A binder for this site on the phage tail terminator-like protein of Paracoccus has to reconcile two kinds of chemistry. A helix and its neighbouring loops place charged side chains and exposed backbone beside proline, isoleucine and methionine, so covering the nonpolar surface risks taking water away from polar groups that then need new partners. The binder examined here is a nanobody of 113 residues. All structures and binding effects described are computational predictions, and none has been measured in the laboratory.

Target sequence: MKPSDIQSAIGRRLAMMPVALPIITPNDTASPFPAPPYLILQPRSRADIDPTMAGSAGYSEGSTIVTVVVALNTRTIAADDLAAEVKARFPKAAHLDGVTVRGSSVLSGYPDTVSWRVPVVIDWIA

Starting nanobody: DVQLVESGGGLVQPGGSLRLSCAASESISSFDFMAWYRQGPGEQRELVAVIDSGDGETYADSVKGRFTISRDNAKNMVYLLMSNLRPEDTAVYYCNRNNRPPWGQGTQVTVSS

Folding the sequences together gives this model.
């Protein structure tokens, strides 16, 4: 399965989230950015595993980050609720066109100059 | 800014078919995703179908098996083929890239018994 197919499958599932938020992706970051809240989808890691004992084609595992971006001075509860909705789209064992979710985790939020950000890590195997 | 023009809507009987078209002002091959959304009266805009740059497709449960999203990069067009239409499919349909402004004016689909 190509690296781009894995990220695209995750992106298509994210797009089906009940709360319709703009999604920024690696190849479509052109300005203007939407006003918060919005999501940033980006790859984090990938490893190709060859289980040589069986001579199979092997598999890939890795992670993808979805960052929830909200305006500064937005209540923390609102950002955490959106992050929980992102996590809920990627439960353990979810199957996404040949990608299987191993789990997902909400990480600690952090500020930047103009926003509060909450990362959600999605662990997958393909 | 990307300009999007939707067309192909109309009045159709239940069970009927329509093909919606979306013309984009910029090359759609450079977008990671293109999608169709719809908004019924008094409702929030909802995603109906999404297609990625590798032609992977995902559909809302309410339209699976009835709607098909496709694209033609040479003509810079995105399509939604709707079949076996139901009254609950009545809405204004919009194309967009990842729910990002600006939005087009949409095209009205009305399914009436």
């Amino acid at each position: 399965m190509k690296p781009s197919d894995i990220q695209s499958a995750i992106g298509r599932r994210l797009a089906m989230m009940p709360v319709a938020l703009p999604i920024i992706t690696p190849n479509d970051t052109a300005s203007p950015f939407p006003a918060p809240p919005y999501l940033i989808l980006q790859p984090r890691s990938r490893a190709d595993i060859d289980p040589t004992m069986a001579g199979s084609a092997g598999y890939s595992e890795g992670s993808t980050i979805v960052t929830v971006v909200v305006a500064l001075n937005t209540r923390t509860i609102a950002a955490d609720d959106l992050a929980a909705e992102v996590k809920a789209r990627f439960p353990k064992a979810a199957h996404l066109d040949g990608v299987t979710v191993r789990g997902s985790s909400v990480l600690s939020g952090y500020p930047d100059t103009v926003s509060w950000r909450v990362p959600v890590v999605i662990d997958w195997i393909a | 800014d990307v300009q999007l023009v939707e067309s192909g809507g109309g009045l159709v009987q239940p069970g009927g078919s329509l093909r919606l078209s979306c013309a984009a002002s910029e090359s759609i091959s450079s977008f990671d995703f293109m999608a169709w959304y719809r908004q019924g009266p008094g409702e929030q805009r909802e995603l109906v179908a999404v297609i990625d740059s590798g032609d992977g497709e995902t559909y809302a449960d309410s339209v699976k098996g009835r709607f098909t999203i496709s694209r033609d990069n040479a003509k810079n067009m995105v399509y939604l083929l709707m079949s076996n239409l139901r009254p609950e499919d009545t809405a204004v349909y919009y194309c967009n890239r990842n729910n990002r402004p600006p939005w087009g004016q949409g095209t009205q689909v009305t399914v009436s018994s």

Numbering is sequential along each chain and follows no antibody scheme. Mutations are always in the binder, and target residues are identified as such.

The starting design is the first lead. In CDR1, D32 hydrogen-bonds to target T25 and the backbone of target N27, while F33 lies against the helix. In CDR2, V50, D52 and T58 gather around target R12, with framework L47 resting on target A15 and M16. CDR3 follows a target loop, where N98 pairs backbone to backbone with target I23, and R97 and R100 form salt bridges with target D28.

Under F33W+D52N+G56H+T58S, predicted binding is far worse. W33 reaches target L41, N52 hydrogen-bonds to target S4, D5 and S8, and H56 meets target D5. However, target R12 loses its salt bridge with D52, its hydrogen bond with T58 and its contact with the ring at position 33. Leaving this arginine poorly partnered may outweigh the gains, although no single mutation can be blamed.

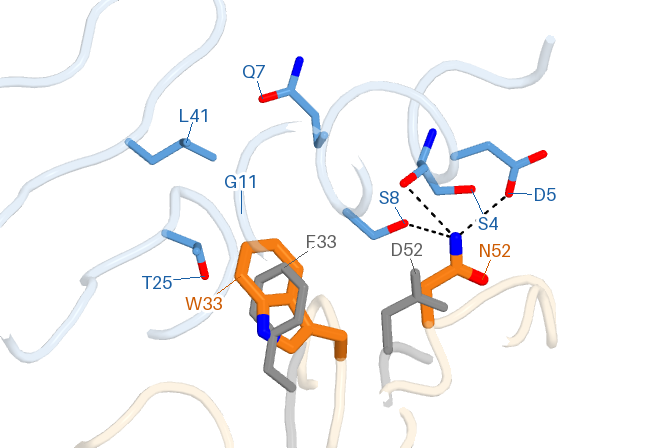
F33W and D52N near target D5, S8, T25 and L41, with old side chains in gray, new ones in orange and target residues in blue. Each close-up shows one of several predicted models, with close polar atoms joined by dashes; a bond that most other predictions lack is treated as absent in the text.

Consider D32Q+G56Q. The pair is predicted to hurt binding severely. Q32 gives up the aspartate's contacts with target T25 and N27 for a hydrogen bond to target S8, while Q56 settles against target R12. The added contact with the helix apparently does not repay the lost hold on the loop.

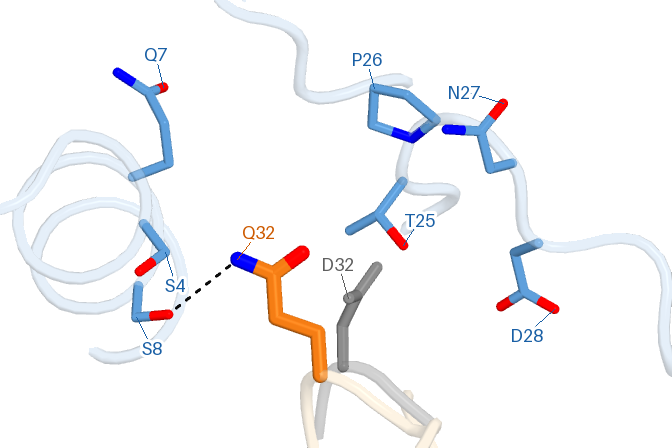
D32Q beside target S8, T25 and N27.

The prediction for F31Y+V50F+G56E+T58L is that binding falls sharply. No reliable bound arrangement emerges, so only the former contacts can be interpreted. V50 and T58 both touch target R12 in the current lead, and a bulky phenylalanine together with a leucine that cannot supply threonine's hydrogen bond may suit that neighbourhood poorly.

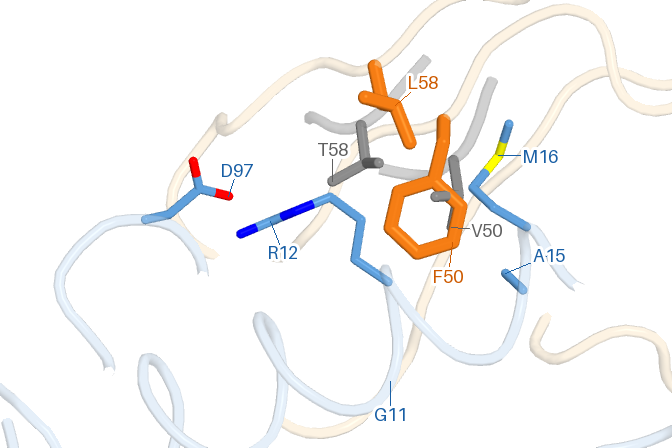
T58L and V50F near target R12, A15 and M16.

Under F31R+R100I, computed binding is much weaker, and the nanobody cannot be placed with confidence. Isoleucine cannot reproduce the salt bridge from R100 to target D28 or its hydrogen bonds to the loop backbone. The design also puts a charge at position 31, previously only in glancing contact, so the cause remains ambiguous.

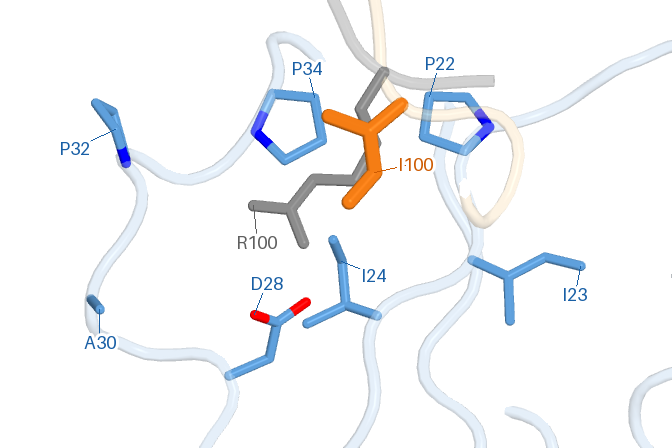
R100I among target P22, I24, D28 and A30.

Take F33E+D52G next. It is expected to harm binding greatly, and its bound geometry is uncertain. A carboxylate replaces the ring that covers target S8, G11, R12 and T25, while glycine removes a salt bridge to target R12. Both the cost of burying a new charge and the loss of an existing ion pair are plausible causes.

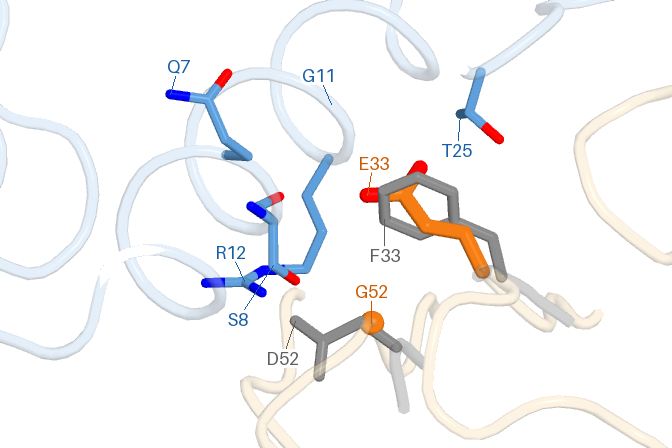
F33E and D52G near target S8, G11, R12 and T25.

For F31P, the computed result is that binding is up. Whereas F31 only grazes target D28, P31 rests against target Q7, T25, P26 and L41 as the nanobody shifts position. S30 gains hydrogen bonds to target S4 and S8, while D32 and F33 surrender some contacts. Proline restricts the backbone and may favor a CDR1 shape that fits between helix and loop in this background. This design becomes the current lead.

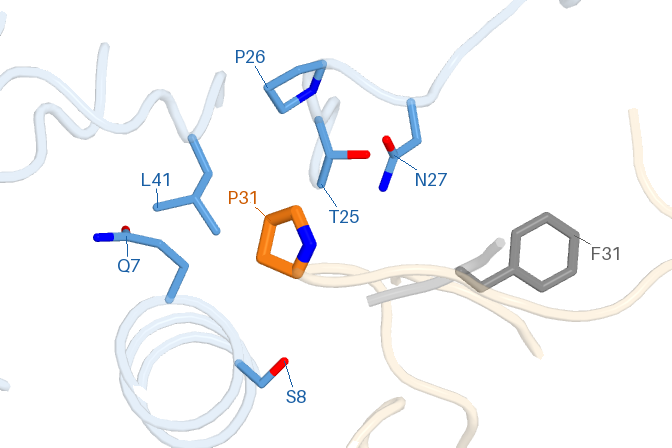
F31P near target Q7, T25, P26 and L41, with the earlier binder superimposed on the variant's pose.

Under D32G, modelled binding is far worse. Glycine loses the hydrogen bond to target T25 and scarcely reaches that residue, and S30 lets go of target S4 and S8. New CDR3 contacts do not compensate. This isolated change suggests that position 32 needs a side chain to engage the surface around target T25, and perhaps to steady CDR1.

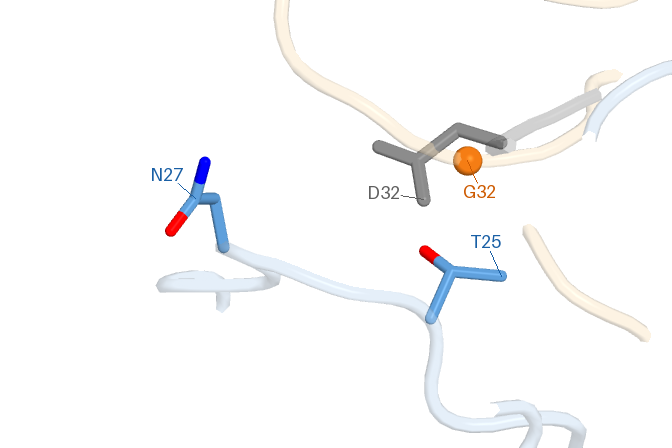
D32G beside target T25 and N27.

Consider D32T+G54Y+E57W+N98Y. It is predicted to impair binding heavily, leaving no dependable model of the complex. Large aromatic groups replace G54 and E57, which only brush the helix, and N98, which lies close against target I23. Crowding is possible, but no contacts are available to confirm it.

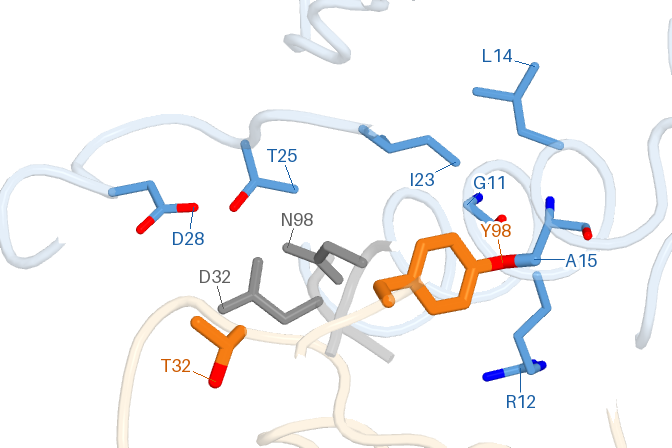
N98Y and D32T near target A15, I23, T25 and D28.

The prediction for D32L+R100L is that binding rises. L32 exchanges a hydrogen bond to target T25 for broad packing against target Q7, S8, G11, I23, T25 and L41, and its backbone bonds to target S8. L100 gives up the salt bridge to target D28 and lies against target P22 and P34. The S53 backbone also gains a hydrogen bond to target S8, although S30 disengages. Both leucines seem to exploit nonpolar surface that suits charged residues less well, but their contributions cannot be separated. They join P31 in the current lead.

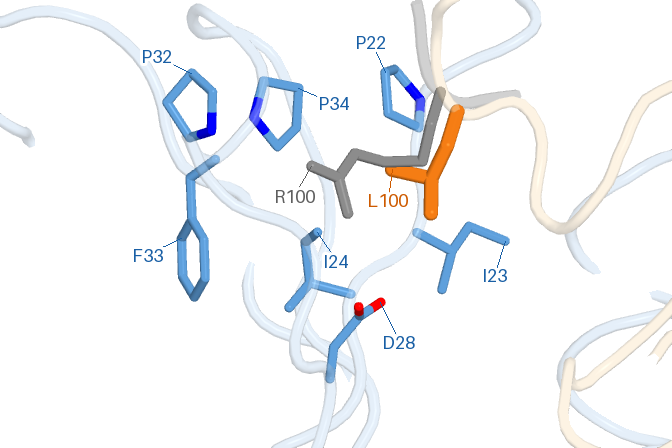
R100L among target P22, I24, D28 and P34.

Under F33L+L100R, predicted binding is far poorer. R100 and R97 gain salt bridges to target D28, but the leucine's packing on target P22 and P34 disappears. L33 touches target G11 and R12, missing the phenylalanine's contacts with target A15 and I23, and the adjacent L32 loses part of its footing. The restored ion pairs appear insufficient to offset the looser packing.

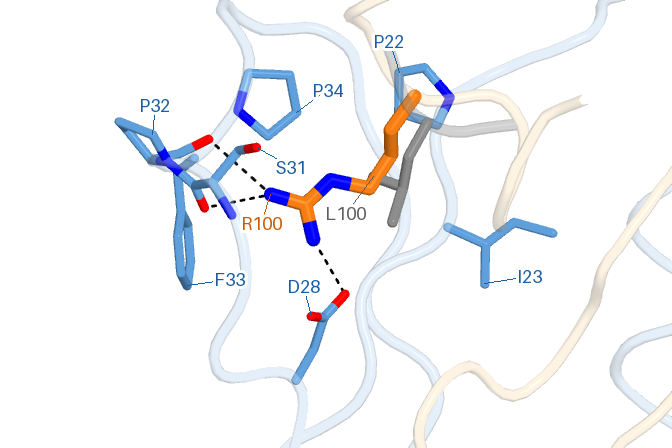
L100R near target P22, D28, S31 and P32.

Take L32D+M34T+D52E+S53I. The combination is expected to hurt binding badly, and it yields no trustworthy pose. Aspartate returns a charge to the position where leucine covers target I23 and L41, glutamate lengthens the acid paired with target R12, and isoleucine removes a hydroxyl that bonds to target S8. Any of these could contribute, whereas M34 makes no lasting target contact and its replacement would probably act indirectly.

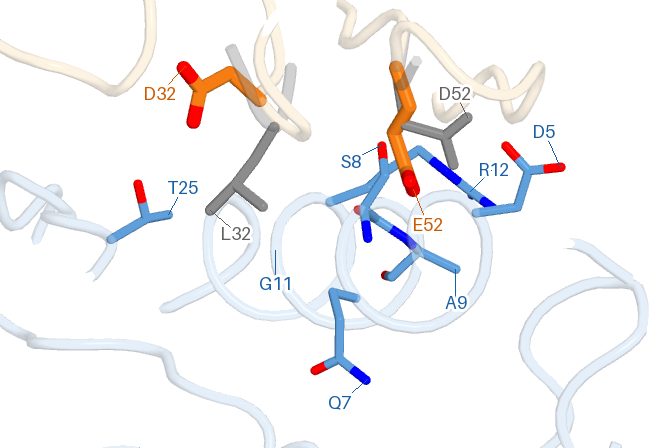
L32D and D52E near target S8, G11, R12 and T25, with the variant superimposed on the earlier design's pose.

For N98L+L100Y, the computed result is that binding drops steeply. L98 keeps the backbone pairing with target I23 and adds packing on target A15 and I23, while Y100 leaves target P22 and lies on target I24, S31 and P34. These local contacts do not readily explain the loss. One possible contributor lies in CDR1, where L32 withdraws from target Q7 and S8.

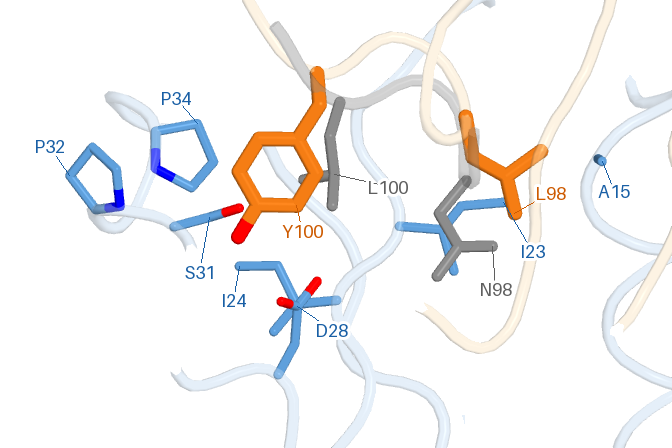
L100Y and N98L near target A15, I23, I24, S31 and P34.

Under D52H+S53K, modelled binding is much worse, and the binder's placement is unresolved. Histidine removes the negative charge facing target R12, and lysine puts a long positive side chain where serine bonds to target S8. Although D52 sits close to the like charge of target D97, any relief from that repulsion seems to be outweighed.

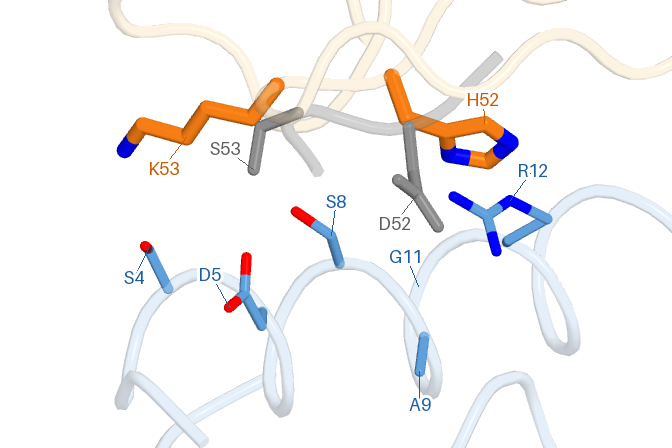
D52H and S53K near target D5, S8, A9 and R12.

Consider L32V+F33P+S53T+L100F. It is predicted to damage binding severely, with no convincing bound structure. Valine has less reach than L32, proline removes the ring covering target G11, A15 and I23 while constraining the backbone, and phenylalanine adds bulk beside target P22 and P34. Shape therefore seems to matter as well as nonpolar character, although the individual effects are unknown.

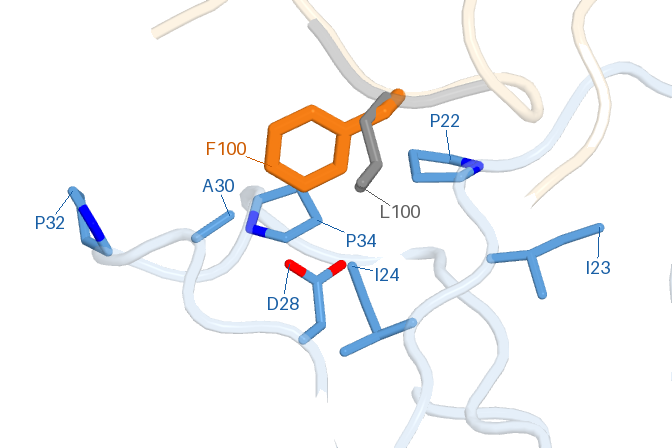
L100F among target P22, I23, I24 and P34.

The prediction for F33L+D52S+D55G+L100R is that binding is down. L33 again misses target A15 and I23, and L32 slips off target I23 and L41. S52 trades the salt bridge to target R12 for a hydrogen bond, while position 55 makes no steady contact in either form. R100 pairs with target D28 and this time stays against target P22, which, with new contacts from N99 to target A20, may explain why the loss is smaller than under F33L+L100R.

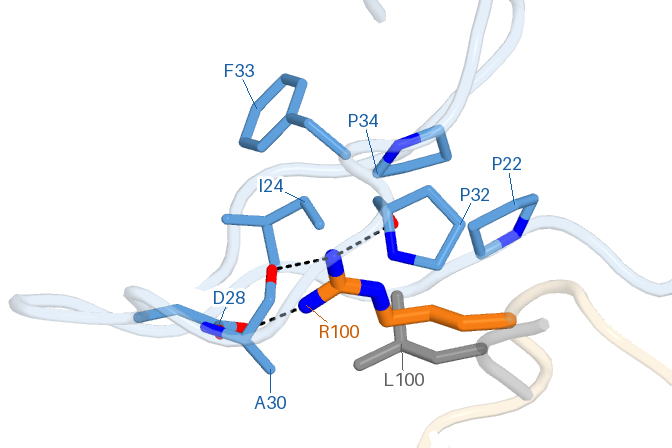
L100R near target P22, I24, D28, A30 and P32.

Under P31F+F33Y+E57T+T58D, predicted binding is better. D58 replaces threonine's hydrogen bond to target R12 with a salt bridge and stays against target M16. Y33 keeps a ring on target G11 and A15, though it leaves target I23, and T57 preserves the bond from its backbone to target R12. Position 31 has no steady contact before or after its return to phenylalanine, suggesting that proline's earlier role has lapsed. Elsewhere, V50 reaches target M16 and R97 pairs with target D28. A second acid beside target R12 is an attractive explanation, but no design isolates it. This design becomes the current lead.

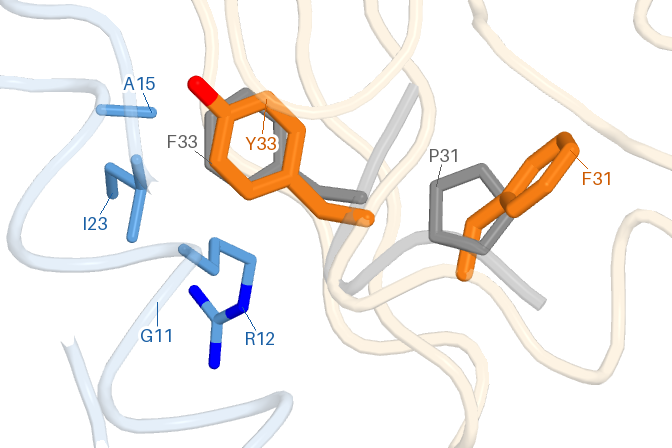
F33Y and P31F with target G11, R12, A15 and I23.

That lead is the best design overall and is predicted to bind far better than the start, with a confidently modelled interface. Its net mutations are D32L+F33Y+E57T+T58D+R100L.

Final nanobody: DVQLVESGGGLVQPGGSLRLSCAASESISSFLYMAWYRQGPGEQRELVAVIDSGDGTDYADSVKGRFTISRDNAKNMVYLLMSNLRPEDTAVYYCNRNNLPPWGQGTQVTVSS

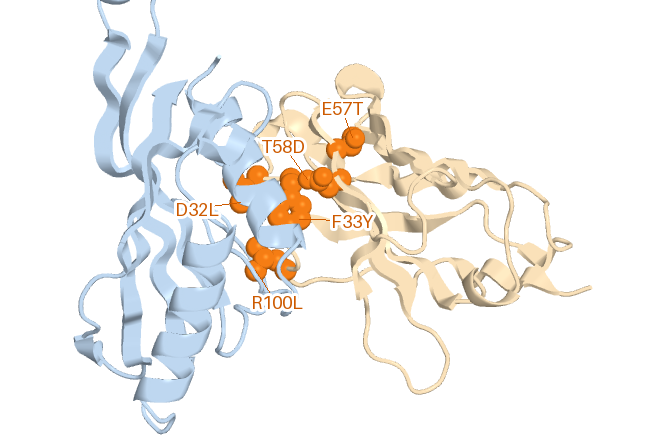
The whole final complex, with the target in pale blue, the binder in pale orange and the side chains that differ from the start as orange spheres.

The predictions favor a binder that combines fitted nonpolar packing with polar partners for the target helix. In CDR1, they favor leucine at position 32, spanning the helix and target I23, T25 and L41, with phenylalanine or tyrosine beside it at 33. In CDR2, they favor aspartates at 52 and 58 around target R12 and a small hydrogen-bonding serine at 53, while V50 and framework L47 cover target M16. In CDR3, the preferred arrangement keeps N98 paired with the backbone of target I23, leaves target D28 to R97, and sets leucine at 100 against target P22 and P34. The predictions disfavor glycine at 32 and, on the less direct evidence of combined mutations, losing the ring at 33, removing the acid at 52, adding bulky groups near the helix in CDR2, or exchanging L100 for arginine or an aromatic residue.